A nanobody against an actinomycete Rieske protein

Our target is a Rieske domain-containing protein from Actinomycetes: MLKELCPVDAVATGEAARFEFASAAGNAIAIALVHSESGNWYALEDRCSHGRFKLSDGFVDEETIECTRHGAVFDLATGDPRTLPATKPVKTYPTHVRSGSVFVELDAD

Our starting binder is a nanobody, numbered sequentially along its chain rather than by an antibody scheme: DVQLQESGGGLVQAGGSLRLSCAASGSIDSMSMIGWWRQAPGKEREFVARILNRRRTRLADSVKGRFTISIDSAENTLALQMNRLKPEDTAVYYCFANQGGLYWGQGTQVTVSS

In silico complex, binder last:
Amino acid sequence: MLKELCPVDAVATGEAARFEFASAAGNAIAIALVHSESGNWYALEDRCSHGRFKLSDGFVDEETIECTRHGAVFDLATGDPRTLPATKPVKTYPTHVRSGSVFVELDAD
Amino acid sequence: DVQLQESGGGLVQAGGSLRLSCAASGSIDSMSMIGWWRQAPGKEREFVARILNRRRTRLADSVKGRFTISIDSAENTLALQMNRLKPEDTAVYYCFANQGGLYWGQGTQVTVSS
């Protein structure tokens, strides 16, 4: 399910933004949209370890985002943890840029 | 669906000020992002300003120091205060909001005469 999020200029390089949706089943979905320092777009589930912290509040660089609480670092492309203490990946979603806007692909159900 | 309605546009001399308002059918305080675009005749639409998660503002470089974006929670409106207007600011200004998807208003015309 393709969702338009925002204009590309609305999220600066090195910035992350939180967006919230309801799934088709009515469950809440929170997305961290990341505009990396290298100029690439990524979308991840907006939860850091234990589900308590928003990844969108973290520190963004070229390929990673760092959770603010414990310094856990995740790969933007894969969601895989790059450093301890994180051991579980964060779910990622495909992003697309079209006509000056950023879109995300959400699960159909 | 969110409905957005802009107002406050008009004709003003260069150096003057205008205040745009955007009324929303949904609670602005619950929106992921709310802001302003503009489109001048014969040009692509251009980002102007937004508020992210009710707290982080960003303005386009071309309007920094001249424009201010704010939310009035009591009136459930978004405002754009435009000072020291230039002819280059002439455009239709559109309110946009993301609340489970991206929504747009119909626009309000701002014309800045030299």

The site lies near the target's amino terminus, where strand residues K3 to P7 and E15 to F21 flank a helical turn at D9 and A10. The binder meets it with its three CDR loops and some framework. Every structure and binding outcome here is computed, and none has been measured. Each design is compared with the parent, the best sequence so far, and substitutions are always in the binder.

We begin with R50Y+R55G+R56N in CDR2, and predicted binding deteriorates sharply. In the parent, R50 touches target A10, hydrogen-bonds to its backbone and forms a salt bridge with E15, while R56 bonds to the backbone of A16. The variant has no reliable pose, so we cannot divide the blame.

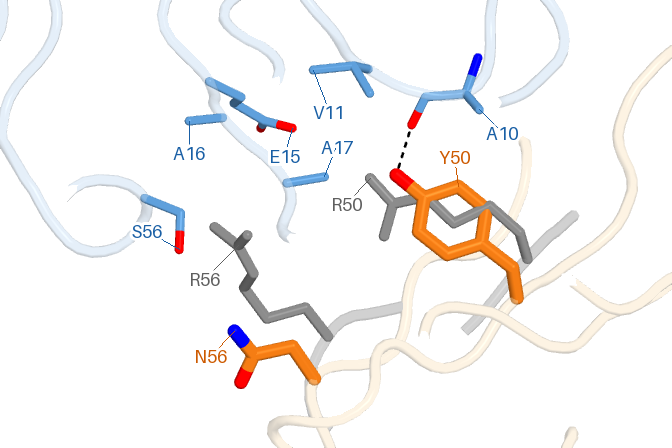
R50Y and R56N near target A10, E15 and A16, with old side chains gray, new ones orange and target residues blue. In every panel, a dashed line is a polar contact in that particular model; the discussion ignores those that don't recur across predictions.

For N53V, also in CDR2, the computed call is essentially no change. Valine gives up asparagine's hydrogen bond to the backbone of target R18 and finds no lasting replacement. That bond seems dispensable, but with nothing gained, the parent stays.

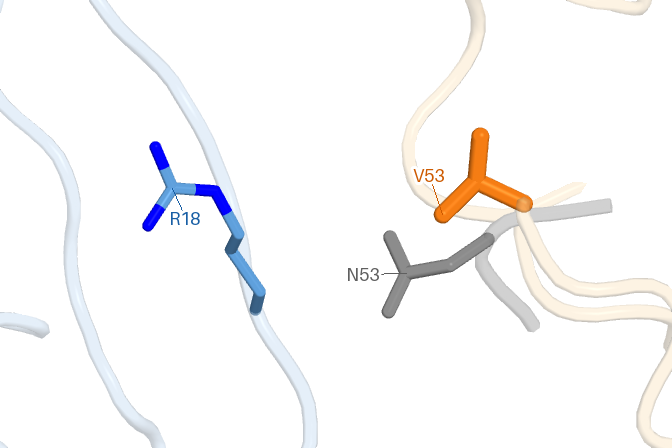
N53V beside target R18.

With S32I+G100M+L102K, modelled binding moves steeply downward. S32, in CDR1, had touched target F19 and bonded to the E20 backbone, and L102, in CDR3, lay against E4. Lysine might seem a natural partner for that glutamate, but the model cannot place this variant with confidence.

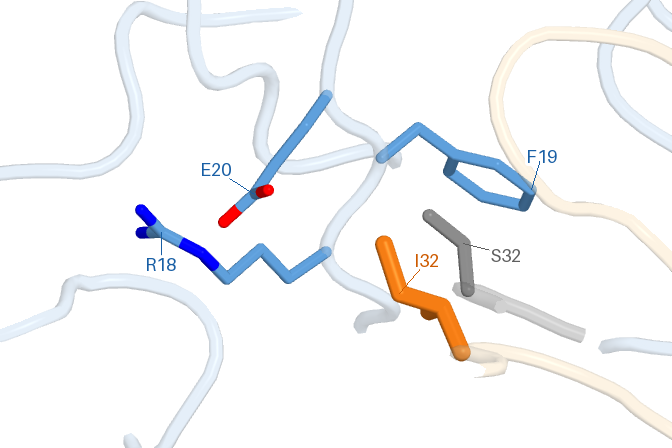
S32I near target R18, F19 and E20.

Per the model, N98F in CDR3 probably boosts affinity. Asparagine bonded to the backbone of target L5 and touched F19. Phenylalanine trades the bond for contact with L5, F19 and F21, and the binder's G100 backbone now bonds to K3. A hydrophobic patch plausibly prefers a nonpolar ring to an amide. This becomes the parent.

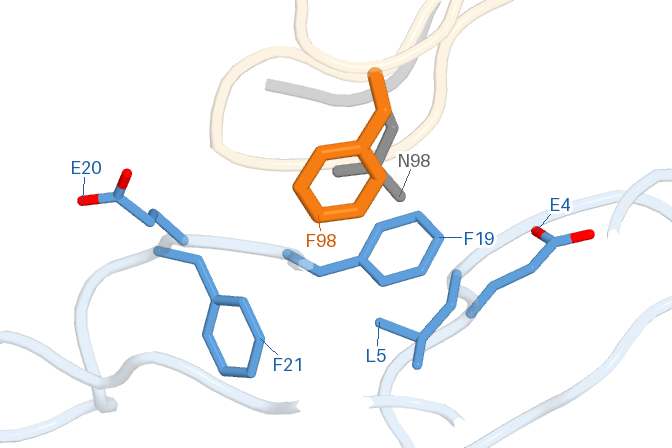
N98F with target L5, F19 and F21.

The M33Y+F96M+F98Y variant shows greatly reduced predicted binding. It alters hydrophobic contacts throughout the site: M33 on target C6, A10 and F19, F96 on P7, and F98 on its patch. Tyrosine could crowd the space methionine fills, though without a credible pose that is a guess.

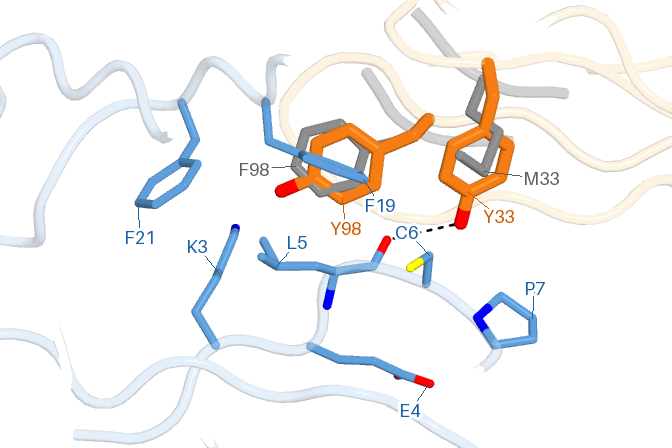
F98Y and M33Y near target L5, C6, F19 and F21.

Next is R58W in CDR2, and predicted binding deteriorates greatly. Like arginine, tryptophan bonds to the backbone of target D9 and rests on A12. Farther off, binder G100 loses its bond to K3, but the local contacts do not explain so large a drop.

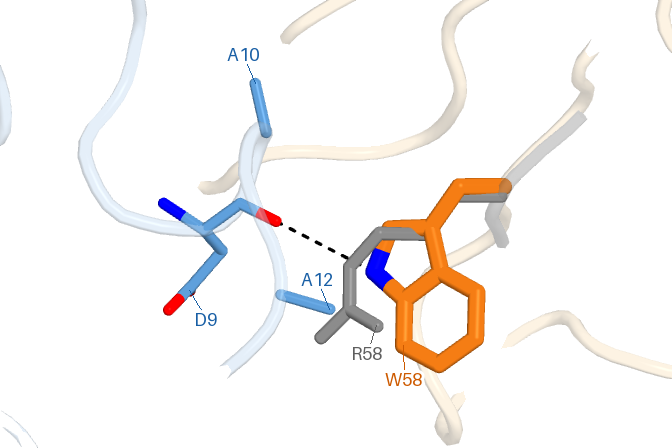
R58W beside target D9, A10 and A12.

For L102Y, the computed call is a heavy loss. Leucine sits against target E4 and L5 in this parent, and with tyrosine no dependable complex emerges. There may be too little room for a rigid ring along this strand.

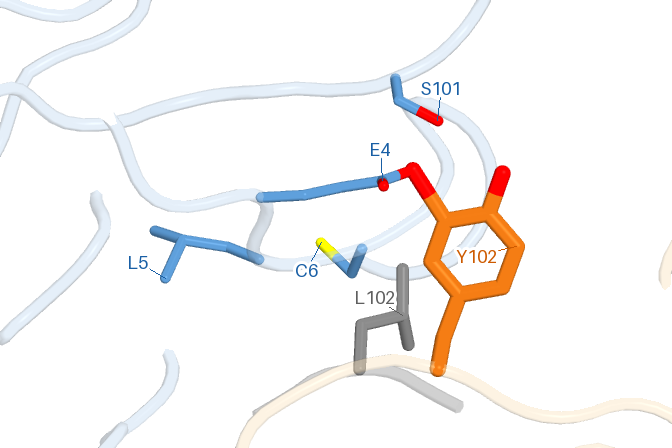
L102Y near target E4, L5 and C6.

After R50N, modelled binding moves far downward. Asparagine preserves the bond to the backbone of target A10, but loses both the packing there and the E15 salt bridge. Binder M33 and F47 also leave A10, and new contacts from S32 and N53 apparently cannot compensate. The backbone bond alone seems insufficient.

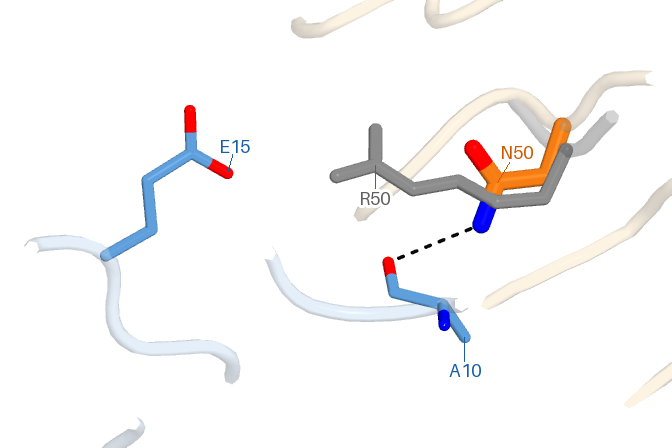
R50N with target A10 and E15.

Per the model, R50P+L52G+G101S probably lowers affinity a great deal, and the pose is uncertain. The side chains facing target A10, E15 and A17 are cut back, and proline and glycine could also unsettle CDR2. We cannot separately judge position 101, where glycine only grazed K3.

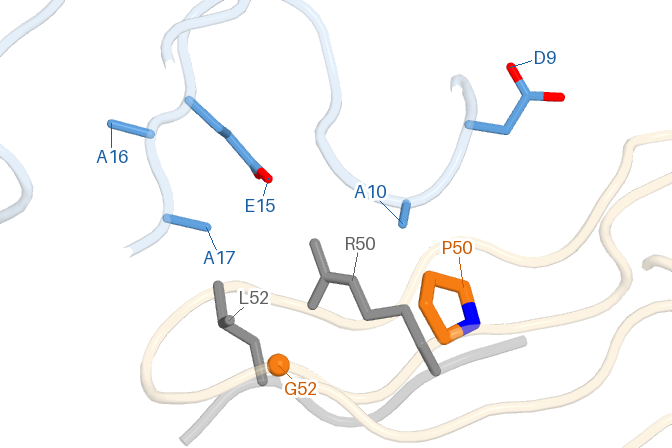
R50P and L52G near target A10, E15 and A17.

The R50L variant shows roughly unchanged predicted binding. Leucine makes neither the backbone bond nor the salt bridge, yet still lies against target A10, and framework W37 picks up a hydrogen bond to D9. Set beside asparagine, this suggests that aliphatic bulk, perhaps helped by that new bond, can stand in for charge. We keep arginine.

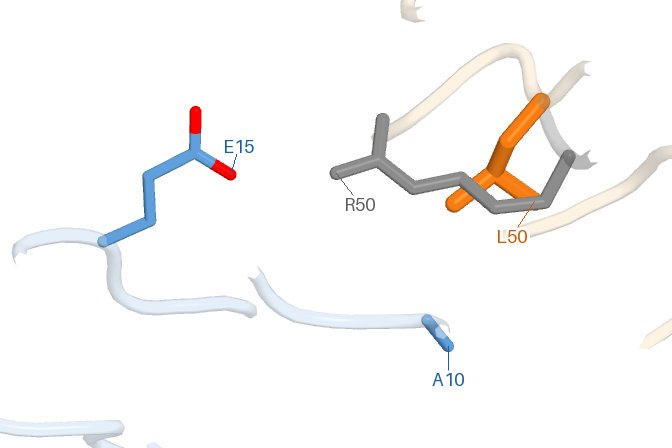
R50L with target A10 and E15.

Now R58Y, where predicted binding deteriorates severely. Arginine's contacts with target D9 and A12 give way to an unresolved pose. Tyrosine and tryptophan both fare poorly, so this acidic neighborhood may prefer a flexible, positive side chain.

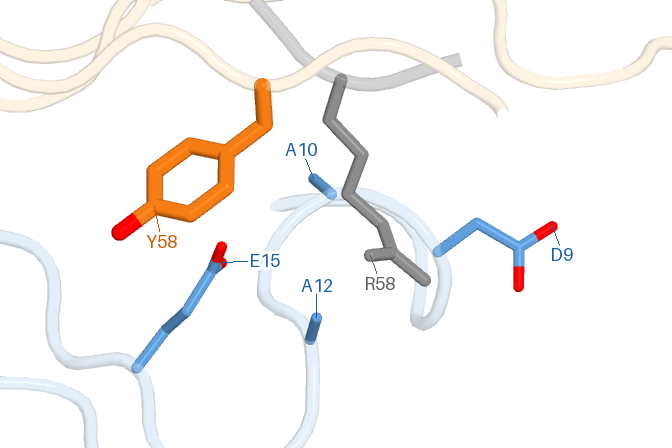
R58Y near target D9, A12 and E15.

For L52I+F98L+G100P, the computed call is a large loss, with no trustworthy pose. Binder L52 had covered target A17, and F98 the hydrophobic patch. Proline also lacks the backbone NH and flexibility of glycine, either of which might matter for the bond to K3.

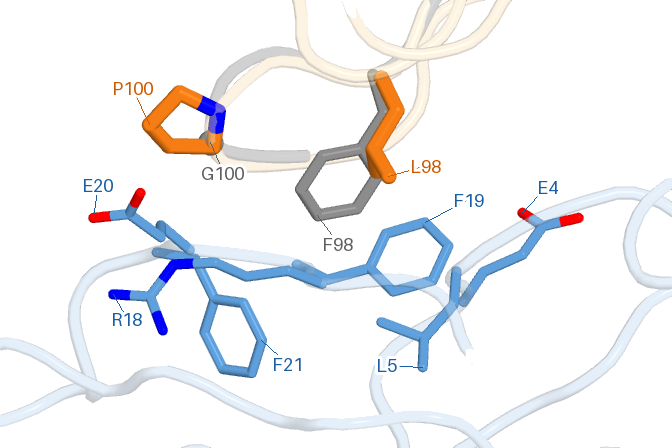
F98L and G100P laid onto the parent's pose, near target L5, F19 and F21.

With F98Y+G100N+G101I, modelled binding moves well downward. Tyrosine retains target L5, F19 and F21 and adds a bond to the E20 backbone. Binder N100, however, loses the K3 bond, and I101 makes no consistent contact. That points toward the replaced glycines, although tyrosine is never tested alone.

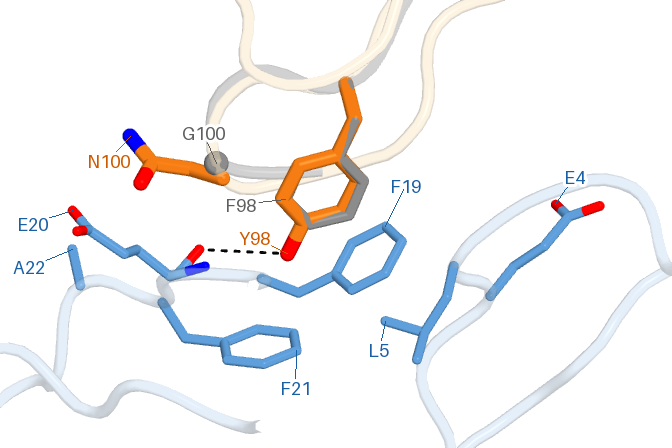
F98Y and G100N near target L5, F19, E20 and F21.

Per the model, M33L probably lowers affinity. Leucine reaches the same target residues, C6, A10 and F19, while binder L102 slips off L5. Unbranched methionine may fit more snugly, but the contacts leave the reason open.

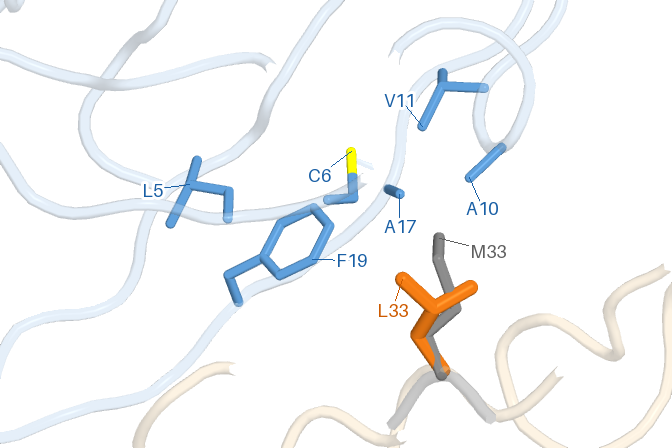
M33L among target C6, A10 and F19.

The S32K+M33V+F98A variant shows much weaker predicted binding and no convincing pose. Shrinking binder positions 33 and 98 presumably uncovers target F19 and its hydrophobic neighbors, while lysine brings a positive charge near target R18. Any of these could contribute.

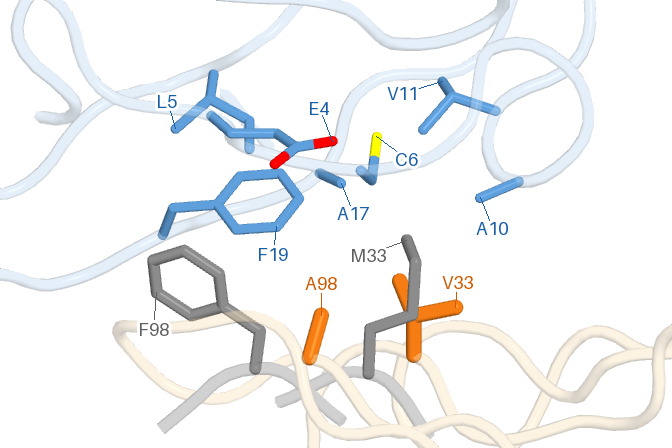
M33V and F98A near target L5, C6, A10 and F19.

On to R56K+G100S+L102W, and predicted binding deteriorates markedly, leaving the pose in doubt. R56 only brushes target E15 and A16 in this parent. The other substitutions add bulk beside K3, E4 and L5, so crowding is possible, echoing L102Y.

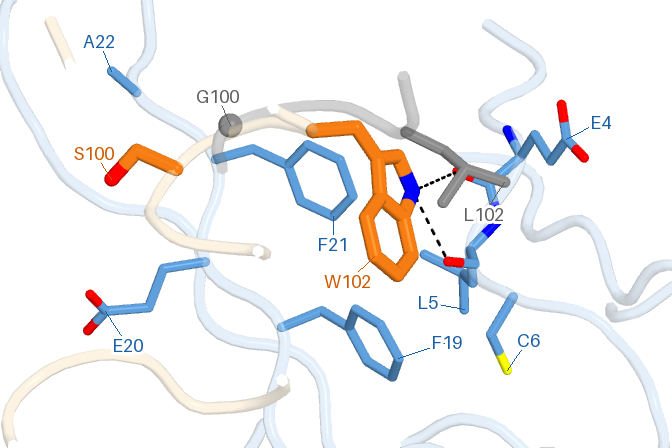
L102W and G100S near target E4, L5, F19 and F21.

For R55G+G101S+L102A, the computed call is a gain. Position 55 has no stable target contact before or after. Binder S101 hydrogen-bonds to K3, which glycine merely grazed, and A102 keeps E4 while releasing L5. Elsewhere, S32 engages F19 and E20 and W37 bonds to D9, although F47 and R50 no longer pack against A10. Small side chains may let CDR3 settle along the strand, but no substitution earns the credit alone. All three carry forward.

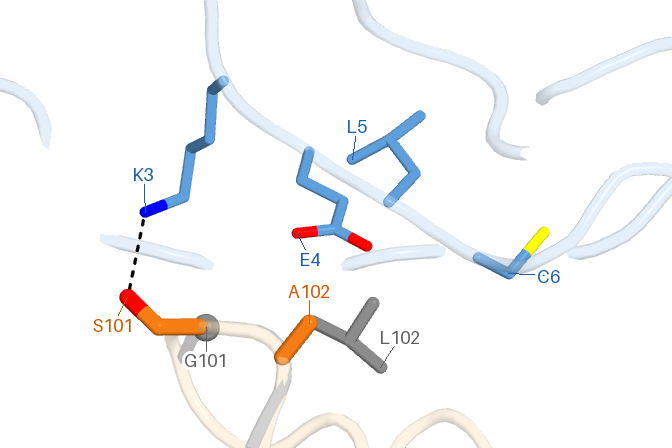
L102A and G101S beside target K3, E4 and L5.

After L52W, modelled binding moves sharply downward. Tryptophan extends leucine's contact with target A17 to E15 and A16, but binder M33 loses C6 and R56 loses its bond to the A16 backbone. The ring probably displaces its neighbors, and even separating binder R54 from the like-charged target K54 does not make up for it.

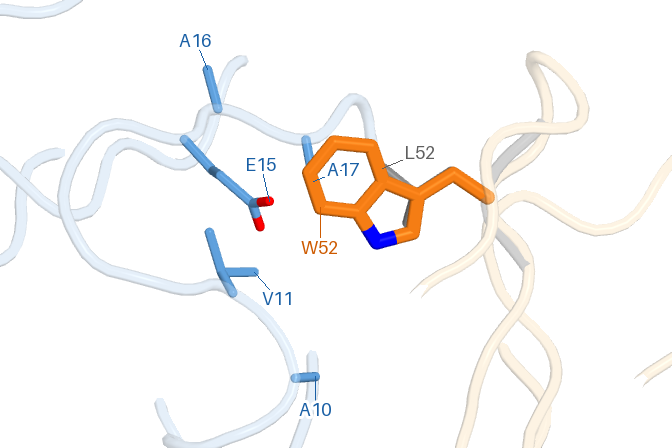
L52W near target E15, A16 and A17.

The best design overall therefore carries R55G+N98F+G101S+L102A. It has a confidently modelled interface and is predicted to bind far better than the start: DVQLQESGGGLVQAGGSLRLSCAASGSIDSMSMIGWWRQAPGKEREFVARILNRGRTRLADSVKGRFTISIDSAENTLALQMNRLKPEDTAVYYCFAFQGSAYWGQGTQVTVSS

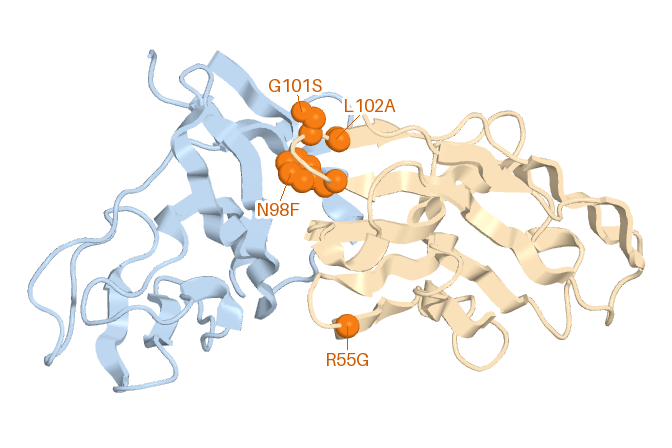
The final complex, with the target pale blue, the binder pale orange and side chains that differ from the start as orange spheres.

So what does this target want? The predictions favor a hydrophobic center, with binder F98 on target L5, F19 and F21, and methionine rather than leucine at 33 against C6, A10 and F19. Binder F96, W37 and W104 surround target P7. Along K3 and E4, they favor small CDR3 residues, with G100 and S101 supplying hydrogen bonds and alanine at 102.

In CDR2, the predictions favor arginine at 58 by target D9 and A12, leucine at 52 over A17, and arginine at 50, where leucine does about as well and the E15 salt bridge appears replaceable. They argue against asparagine at 50 and against the aromatic rings tried at 52, 58 and 102. Replacing G100 also looks risky, though it is only tested alongside other substitutions. A ring is favored where a hydrophobic patch awaits it, and around that patch, added bulk tends to cost predicted affinity.